# Reshaping a nanobody against procollagen-proline 4-dioxygenase

The target is a flowering-plant procollagen-proline 4-dioxygenase, possibly one domain of it: MVARTSSGTFLARGRDEIVRTIEKRISDFTCIPIEHGEGLQILHYEVGQKFEPHYDYFQNEFNIKNGGQRMATVLMYLSDVEEGGETVFPAAKGNVSAVALSQSGKKGLSVKPKMGDALLFWSMKPDGTLDSSSLHGACPVIKGNKWSSTKWLHVGEYKAY

The starting binder is a nanobody: QVQLVESGGGSVQAGGSLRLSCAASGYTDDITNMAWFRQAPGKGDERVAVINLFGGYTNYADSVKGRFTISQDNAKNTVYLQMNSLKPEDTALYYCASRGRFSIISTGLNWGQGTQVTVSS

Co-folded model of the target and the binder:
């Protein structure tokens, strides 16, 4: 998997009232218990920075020992991006709900960063199998700065030590 | 292209019970969560119950906890709302909603048309 060129940090689960409020809202929307979530990742992309297409789900047994497989991702946009920085799902097809397609008519799904929006997507299908349509990446930022936060949610309780 | 059809509404006296059904058709593999909302006369929408179709986790509004139960039958692509100990305050149009595998949280709900529940004193 090609490296991500942004910079980032993690905020511990439950660390302060703001984080707890965000975590509660995510749990309400996803109906996944707070205890199934990793810490909040905060990412910053400067002009030219990107994240190549990848899956959030794990393909080895080491990463699933704590909490099991990642089942869903909530990606929160913390800034508007003047140009570029779209989240793209090149393998997504057809009847995906409420997200914009690329203006160029490319196959797949493209989501423009808008401050205050949260994108929910699932790395597993309801039958428990992995969902290859969840392949996604971050296009290069062309103009401006991209700030985002990621919450990864697991099938089981994720122990934060 | 998920179609949601509610049924089971009607009139009942206070203290009674009703069971609502929400049948999904179309691209049902896309559905990840389903919820029941209600809109009472002169009030805004209230989400009363939600179920995660992967793990069966549920959440309820405080106003209905202990009285309402959301459940699923995946073989029939159907979600139910069992409504017990009904009160006149529960009178509302009840409608179900679903969320797909990719959604912007604020705008990404697919809605049914609703079924009326009326609870008389």
């Amino acid at each position: 998997m090609v490296a991500r060129t942004s910079s980032g940090t993690f905020l511990a689960r439950g660390r302060d009232e703001i984080v707890r409020t965000i975590e509660k809202r995510i749990s309400d929307f996803t109906c996944i218990p707070i205890e199934h979530g990793e810490g909040l990742q905060i990412l910053h992309y400067e002009v030219g920075q990107k994240f190549e297409p990848h899956y959030d789900y794990f393909q080895n047994e080491f990463n699933i020992k704590n909490g099991g497989q990642r089942m869903a991702t909530v990606l929160m946009y913390l800034s508007d991006v003047e140009e570029g920085g779209e989240t793209v799902f090149p393998a997504a097809k057809g009847n995906v709900s409420a997200v914009a397609l690329s203006q160029s008519g490319k196959k797949g799904l493209s989501v423009k960063p808008k401050m205050g929006d949260a994108l929910l997507f699932w790395s597993m299908k309801p039958d428990g199998t992995l969902d290859s349509s969840s392949l996604h990446g971050a296009c290069p930022v062309i103009k401006g700065n991209k700030w985002s936060s990621t919450k990864w949610l697991h099938v089981g309780e994720y122990k934060a030590y | 292209q998920v179609q949601l059809v509610e049924s089971g509404g009607g009139s009942v006296q206070a203290g009674g019970s009703l069971r609502l059904s929400c049948a999904a058709s179309g691209y049902t593999d896309d559905i990840t969560n389903m919820a029941w909302f209600r809109q009472a006369p002169g009030k805004g929408d209230e989400r009363v119950a939600v179920i995660n179709l992967f793990g069966g986790y549920t959440n309820y509004a405080d106003s209905v906890k202990g009285r309402f139960t959301i459940s699923q039958d995946n073989a029939k692509n159907t979600v139910y709302l069992q409504m017990n100990s009904l009160k006149p305050e529960d009178t509302a149009l009840y409608y179900c909603a679903s969320r797909g595998r990719f959604s912007i949280i604020s705008t990404g709900l697919n809605w049914g048309q609703g079924t009326q529940v009326t609870v008389s004193s």

The site includes the target's D117–W122 strand, which pairs with the backbone of the binder's CDR3 loop. Around it lie the target's F89 and L109, a helix and loop spanning D28–P33, and a loop carrying M124–P126.

All structures and binding effects here are computational estimates, untested by experiment. Numbering is sequential along each chain, without an antibody scheme, and every change is in the binder.

## Design 1

Q: What happens with Y to E at position 57 in CDR2 and G to I at position 108 in CDR3?

A: The modelled interface deteriorates sharply. Y57 originally rests against the target's C31, P33 and H36, while G108 grazes target A98. The variant cannot be placed reliably, so contacts cannot tell us which change is responsible.

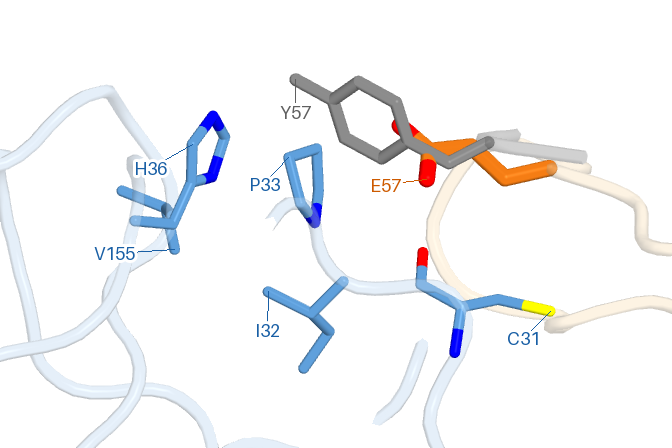
Y to E at position 57, with the old side chain gray, the new one orange, and target residues including C31, P33 and H36 blue. Here and below, any dashes link polar atoms that lie close in one sampled model; the text goes by what most predictions agree on, which may be fewer bonds.

## Design 2

Q: How does the starting design respond to R to L at position 101 in CDR3?

A: The change is predicted to weaken binding. Leucine keeps the backbone hydrogen bond to target W122 and packs against that residue, but cannot form arginine's salt bridge to target D131. The charge pair is probably worth more than the added packing.

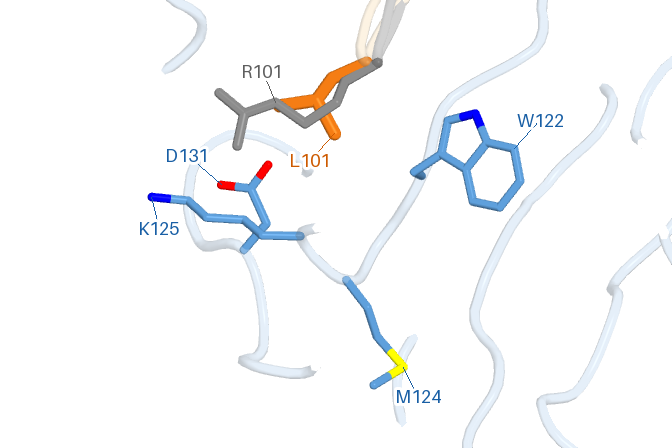
R to L at position 101, near target W122, K125 and D131.

## Design 3

Q: What about L to F at position 53 in CDR2, with I to L at position 104 in CDR3?

A: The modelled interface improves, and both changes carry forward. Position 53 has no consistent contact before or after. L104 keeps the target's D117 and L119 and also reaches V111, while binder S106 gains hydrogen bonds to target D117. Leucine's branching may fit better here, though neither change is tested alone.

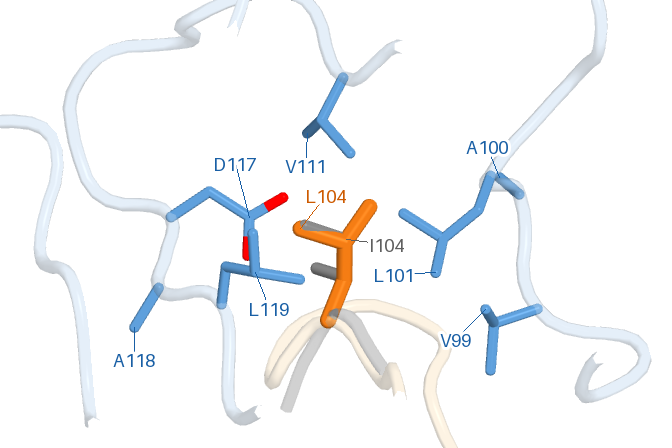
I to L at position 104, near target V111, D117 and L119.

## Design 4

Q: What does N to M at position 33 in CDR1 do?

A: It is predicted to stabilize the complex and is kept. In the best design so far, asparagine only brushes the target's T30, C31 and W122. Methionine packs against all three, suggesting that a longer, flexible, nonpolar side chain fills this space better.

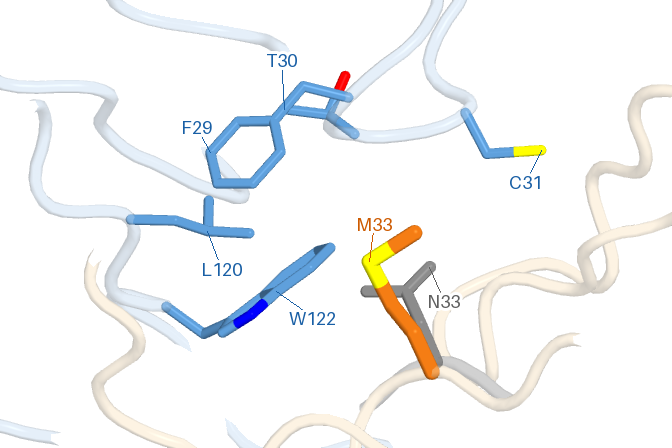
N to M at position 33, near target T30, C31 and W122.

## Design 5

Q: How does Y to E at position 57 fare alone?

A: Predicted binding is about the same, so tyrosine stays. Glutamate gives up packing with target C31 and P33 and a hydrogen bond to target V155, but binder N59 now meets C31, perhaps compensating. Design 1's result may therefore stem from I108 or the combination, although the surrounding sequence now differs.

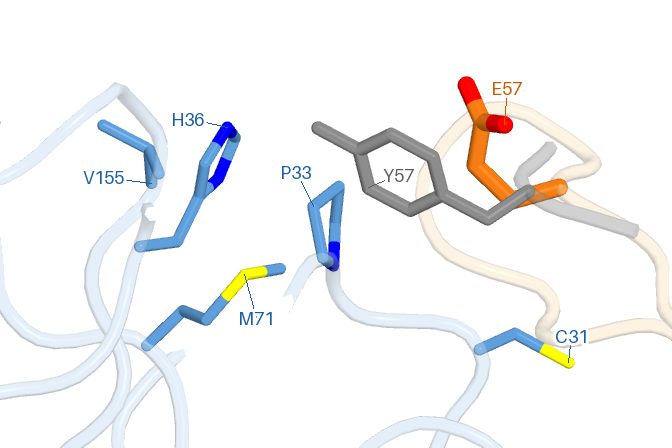
Y to E at position 57, near target C31, P33 and V155.

## Design 6

Q: What follows from Y to W at position 27, D to E at position 30, N to T at position 52 and F to G at position 102?

A: Binding is predicted to weaken greatly. In CDR3, F102 nestles among target residues including F89, V96, L109 and F121, and glycine leaves that hydrophobic pocket empty. This is the likeliest cause, though T52 also loses a hydrogen bond to target T30 and packing with target W122. The two CDR1 positions remain peripheral.

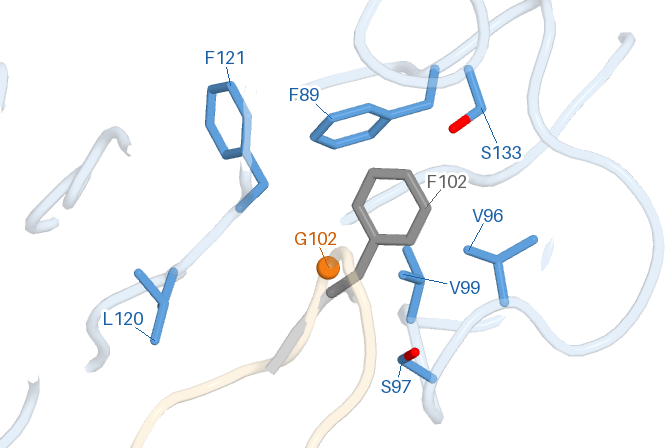
F to G at position 102, near target F89, V96 and F121.

## Design 7

Q: Consider M to N at position 33, T to F at position 58, L to N at position 104 and I to Y at position 105. What results?

A: Together they are predicted to destabilize the complex. Polar asparagines give up M33's packing with target T30, C31 and W122, and L104's with target V99, D117 and L119, which plausibly explains the decline. Y105 retains the backbone bond to target A118, and position 58 stays marginal.

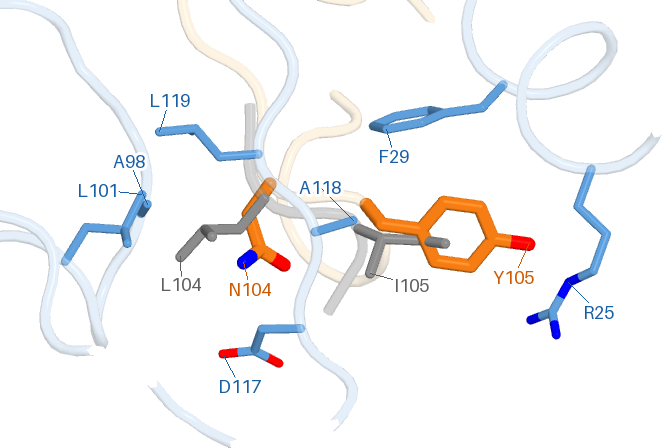
L to N at position 104 and I to Y at position 105, near target F29, D117, A118 and L119.

## Design 8

Q: What is the effect of Y to F at position 27 in CDR1?

A: Predicted binding hardly moves, and Y27 remains. Without the hydroxyl, the ring settles against target N95, which tyrosine only skims. This outlying contact appears to add little.

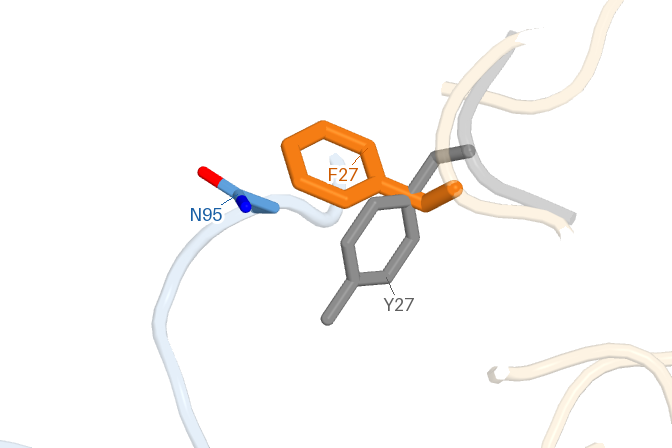
Y to F at position 27, beside target N95.

## Design 9

Q: How does CDR3 take S to R at position 103 with L to Y at position 104?

A: The pair is predicted to destabilize the complex severely. Beforehand, S103 bonds to the backbone of target L120, and L104 lies against target V99, D117 and L119. Two bulkier residues may disrupt this strand pairing, but no dependable bound structure emerges to confirm it.

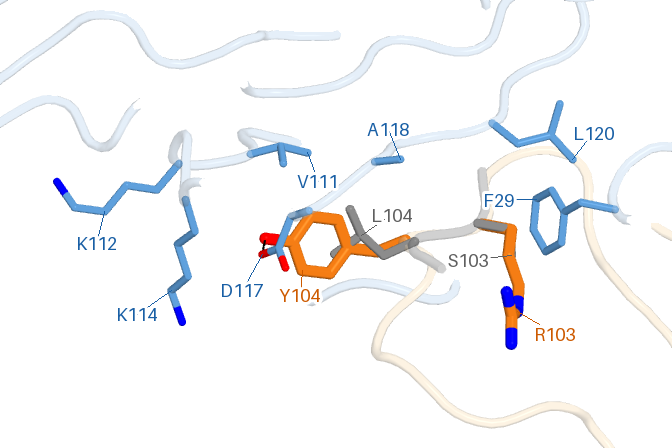
S to R at position 103 and L to Y at position 104, near target F29, D117 and L120.

## Design 10

Q: What comes of F to V at position 54, Y to R at position 57, F to V at position 102 and L to Y at position 109?

A: This set is predicted to strengthen binding and becomes the best design so far. V102 keeps the target's F89, L109 and F121 and adds its L119, while losing other pocket contacts, so an aromatic ring seems unnecessary. V54 retains phenylalanine's partners, R57 still lies against target C31 and P33, and binder Y109 makes only glancing contact. Since binder S106 also loses its bonds to target D117, the contacts do not clearly explain the gain.

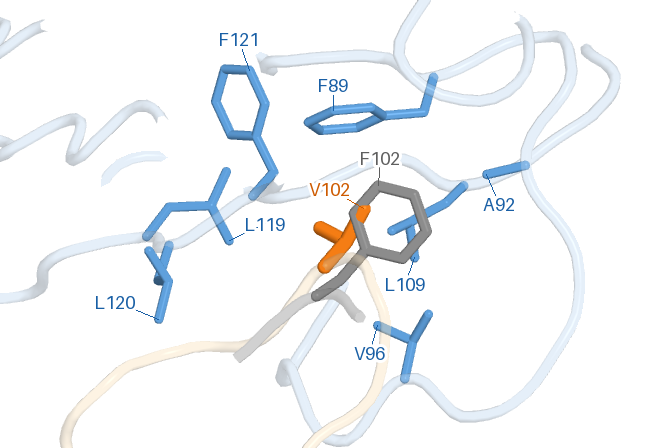
F to V at position 102, near target F89, L109, L119 and F121.

## Design 11

Q: Take G to A at position 55, R to L at position 99, S to A at position 103 and S to R at position 106. How do they fare?

A: The modelled interface improves, and all four are kept. A55's methyl group reaches target M71. L99 replaces arginine against target F29, where binder Y109 now packs too. A103 preserves the backbone bond to target L120, and R106 has no stable contact. Better nonpolar coverage of the target's M71 and F29 may explain the gain, but no single change can be credited.

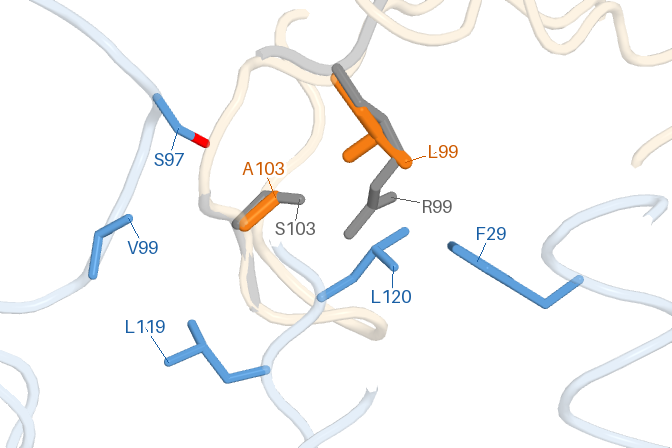
S to A at position 103 and R to L at position 99, near target F29 and L120.

## Design 12

Q: What if starting residues return, with V to F at position 54, R to Y at position 57, V to F at position 102 and A to S at position 103?

A: The modelled interface deteriorates. The restored residues make broadly similar contacts, but binder N52, A55 and R101 lose packing with target W122, M71 and K125, respectively. The larger rings may keep their neighbours from settling closely.

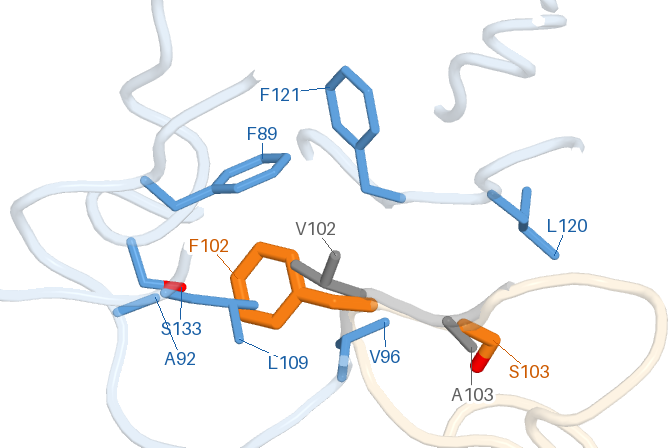
V to F at position 102 and A to S at position 103, near target F89, L120 and F121.

## Design 13

Q: Where does G to N at position 100 in CDR3 lead?

A: The complex's predicted stability is essentially unchanged, so glycine stays. A faint contact with target W122 gives way to faint ones with target V96 and S97, and binder R101 loses packing with target K125. There seems to be room for asparagine, but little for it to grip.

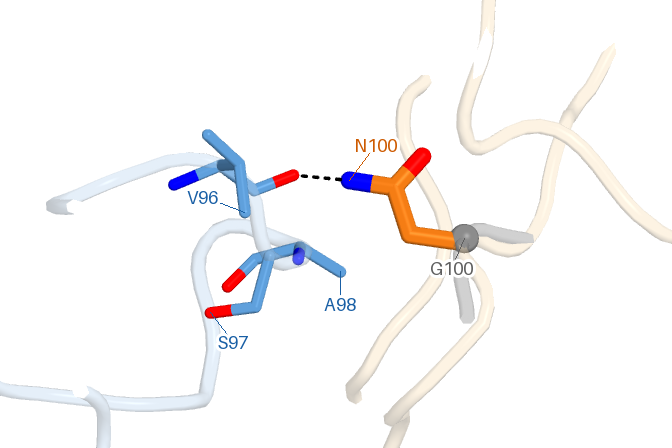
G to N at position 100, near target V96, S97 and A98.

## Design 14

Q: What happens with N to S at position 52, F to I at position 53, R to Q at position 101 and A to Y at position 103?

A: Binding is predicted to weaken. Neutral Q101 loses the salt bridge to target D131, and S52 loses the hydrogen bond to target T30. I53 still meets target P126, and Y103 adds packing with target F29 and L120. The parallel with design 2 suggests that the missing charge contributes.

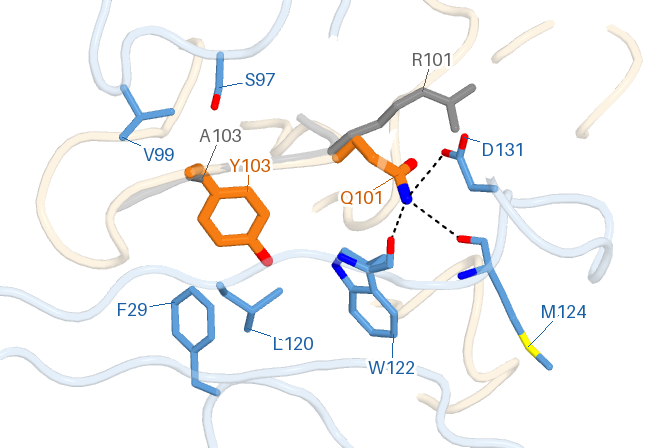
R to Q at position 101 and A to Y at position 103, near target F29, L120, W122 and D131.

## Design 15

Q: How about V to I at position 54 and T to S at position 107?

A: Predicted binding holds roughly level, and neither is adopted. Isoleucine covers the target's W122 and M124–P126 as valine does, though it loses target M71. Position 107 has no lasting contact either way. Both changes largely preserve side-chain chemistry, which fits the result.

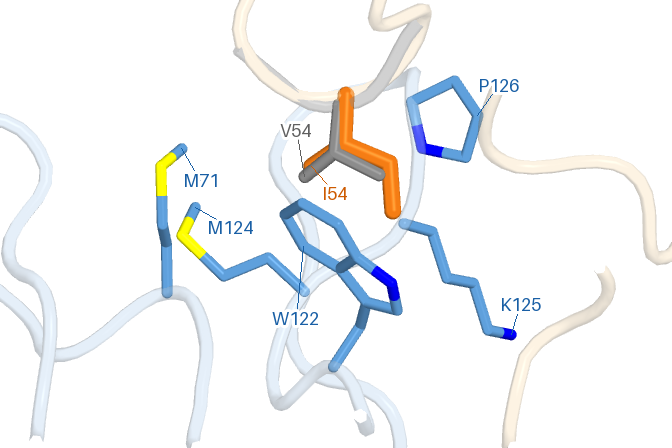
V to I at position 54, near target M71, W122 and M124–P126.

## Design 16

Q: What does F to Y at position 53 do?

A: It makes little difference to predicted stability, and F53 stays. Either ring rests on target P126, and the added hydroxyl finds no evident partner.

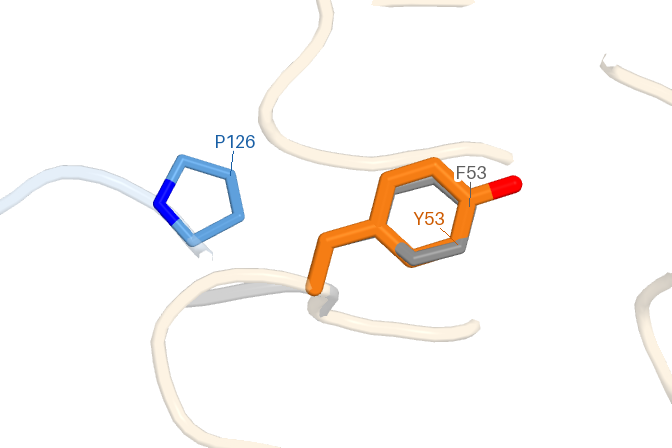
F to Y at position 53, beside target P126.

## Design 17

Q: What results from V to A at position 50, A to P at position 55, L to I at position 99 and L to G at position 104?

A: The combination is predicted to destabilize the complex. A50, P55 and G104 loosen contact with target C31, M71 and L119, respectively, while I99 keeps target F29. Binder V54 also loses much of its packing. Shorter side chains probably leave gaps, and proline may distort CDR2.

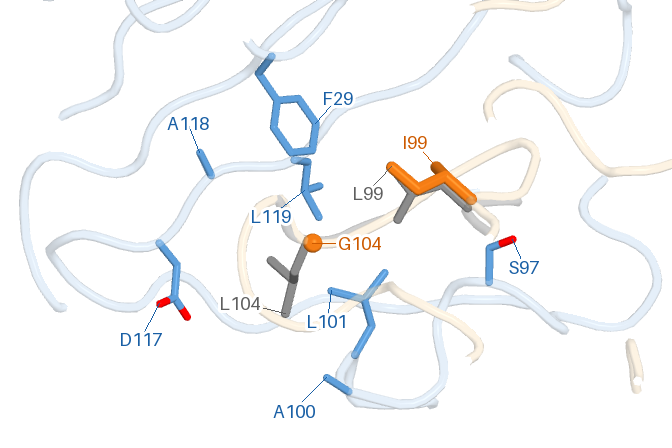
L to G at position 104 and L to I at position 99, near target F29, D117 and L119.

## What this target wants

The best design overall is design 11, which also carries the changes from designs 3, 4 and 10: QVQLVESGGGSVQAGGSLRLSCAASGYTDDITMMAWFRQAPGKGDERVAVINFVAGRTNYADSVKGRFTISQDNAKNTVYLQMNSLKPEDTALYYCASLGRVALIRTGYNWGQGTQVTVSS

Its modelled interface improves greatly on the start and is predicted with confidence.

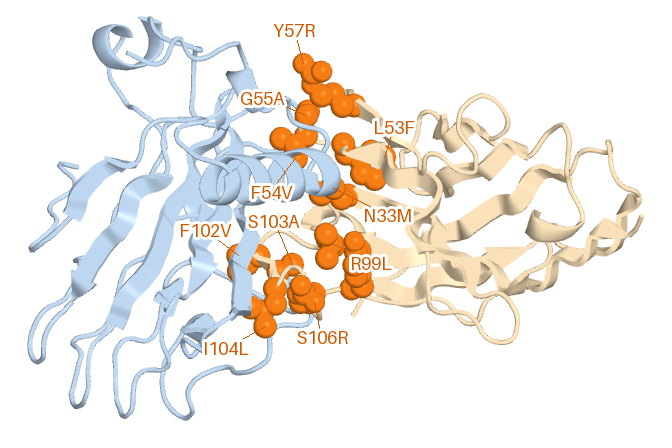
The final complex, with the target pale blue, the binder pale orange and side chains that differ from the start as orange spheres.

The predictions favor a CDR3 whose backbone at positions 101, 103 and 105 pairs with the target's W122, L120 and A118. Along it, they favor arginine at 101 for target D131, a hydrophobic residue such as valine at 102, a small residue at 103, leucine at 104 and isoleucine at 105. Binder L99 and Y109 help cover target F29.

Elsewhere, they favor methionine at 33 and asparagine at 52 against target T30 and W122, with compact nonpolar residues at 54 and 55 near target M71. Binder positions 27, 53, 57 and 100 tolerate some variation.

Only the preferences at 33 and 101 rest on single changes; the others are inferred from combinations. With that caution, the predictions argue against removing the charge at 101, placing glycine at 102 or 104, making 104 polar, enlarging 103 and 104 together, or introducing proline at 55 or isoleucine at 108.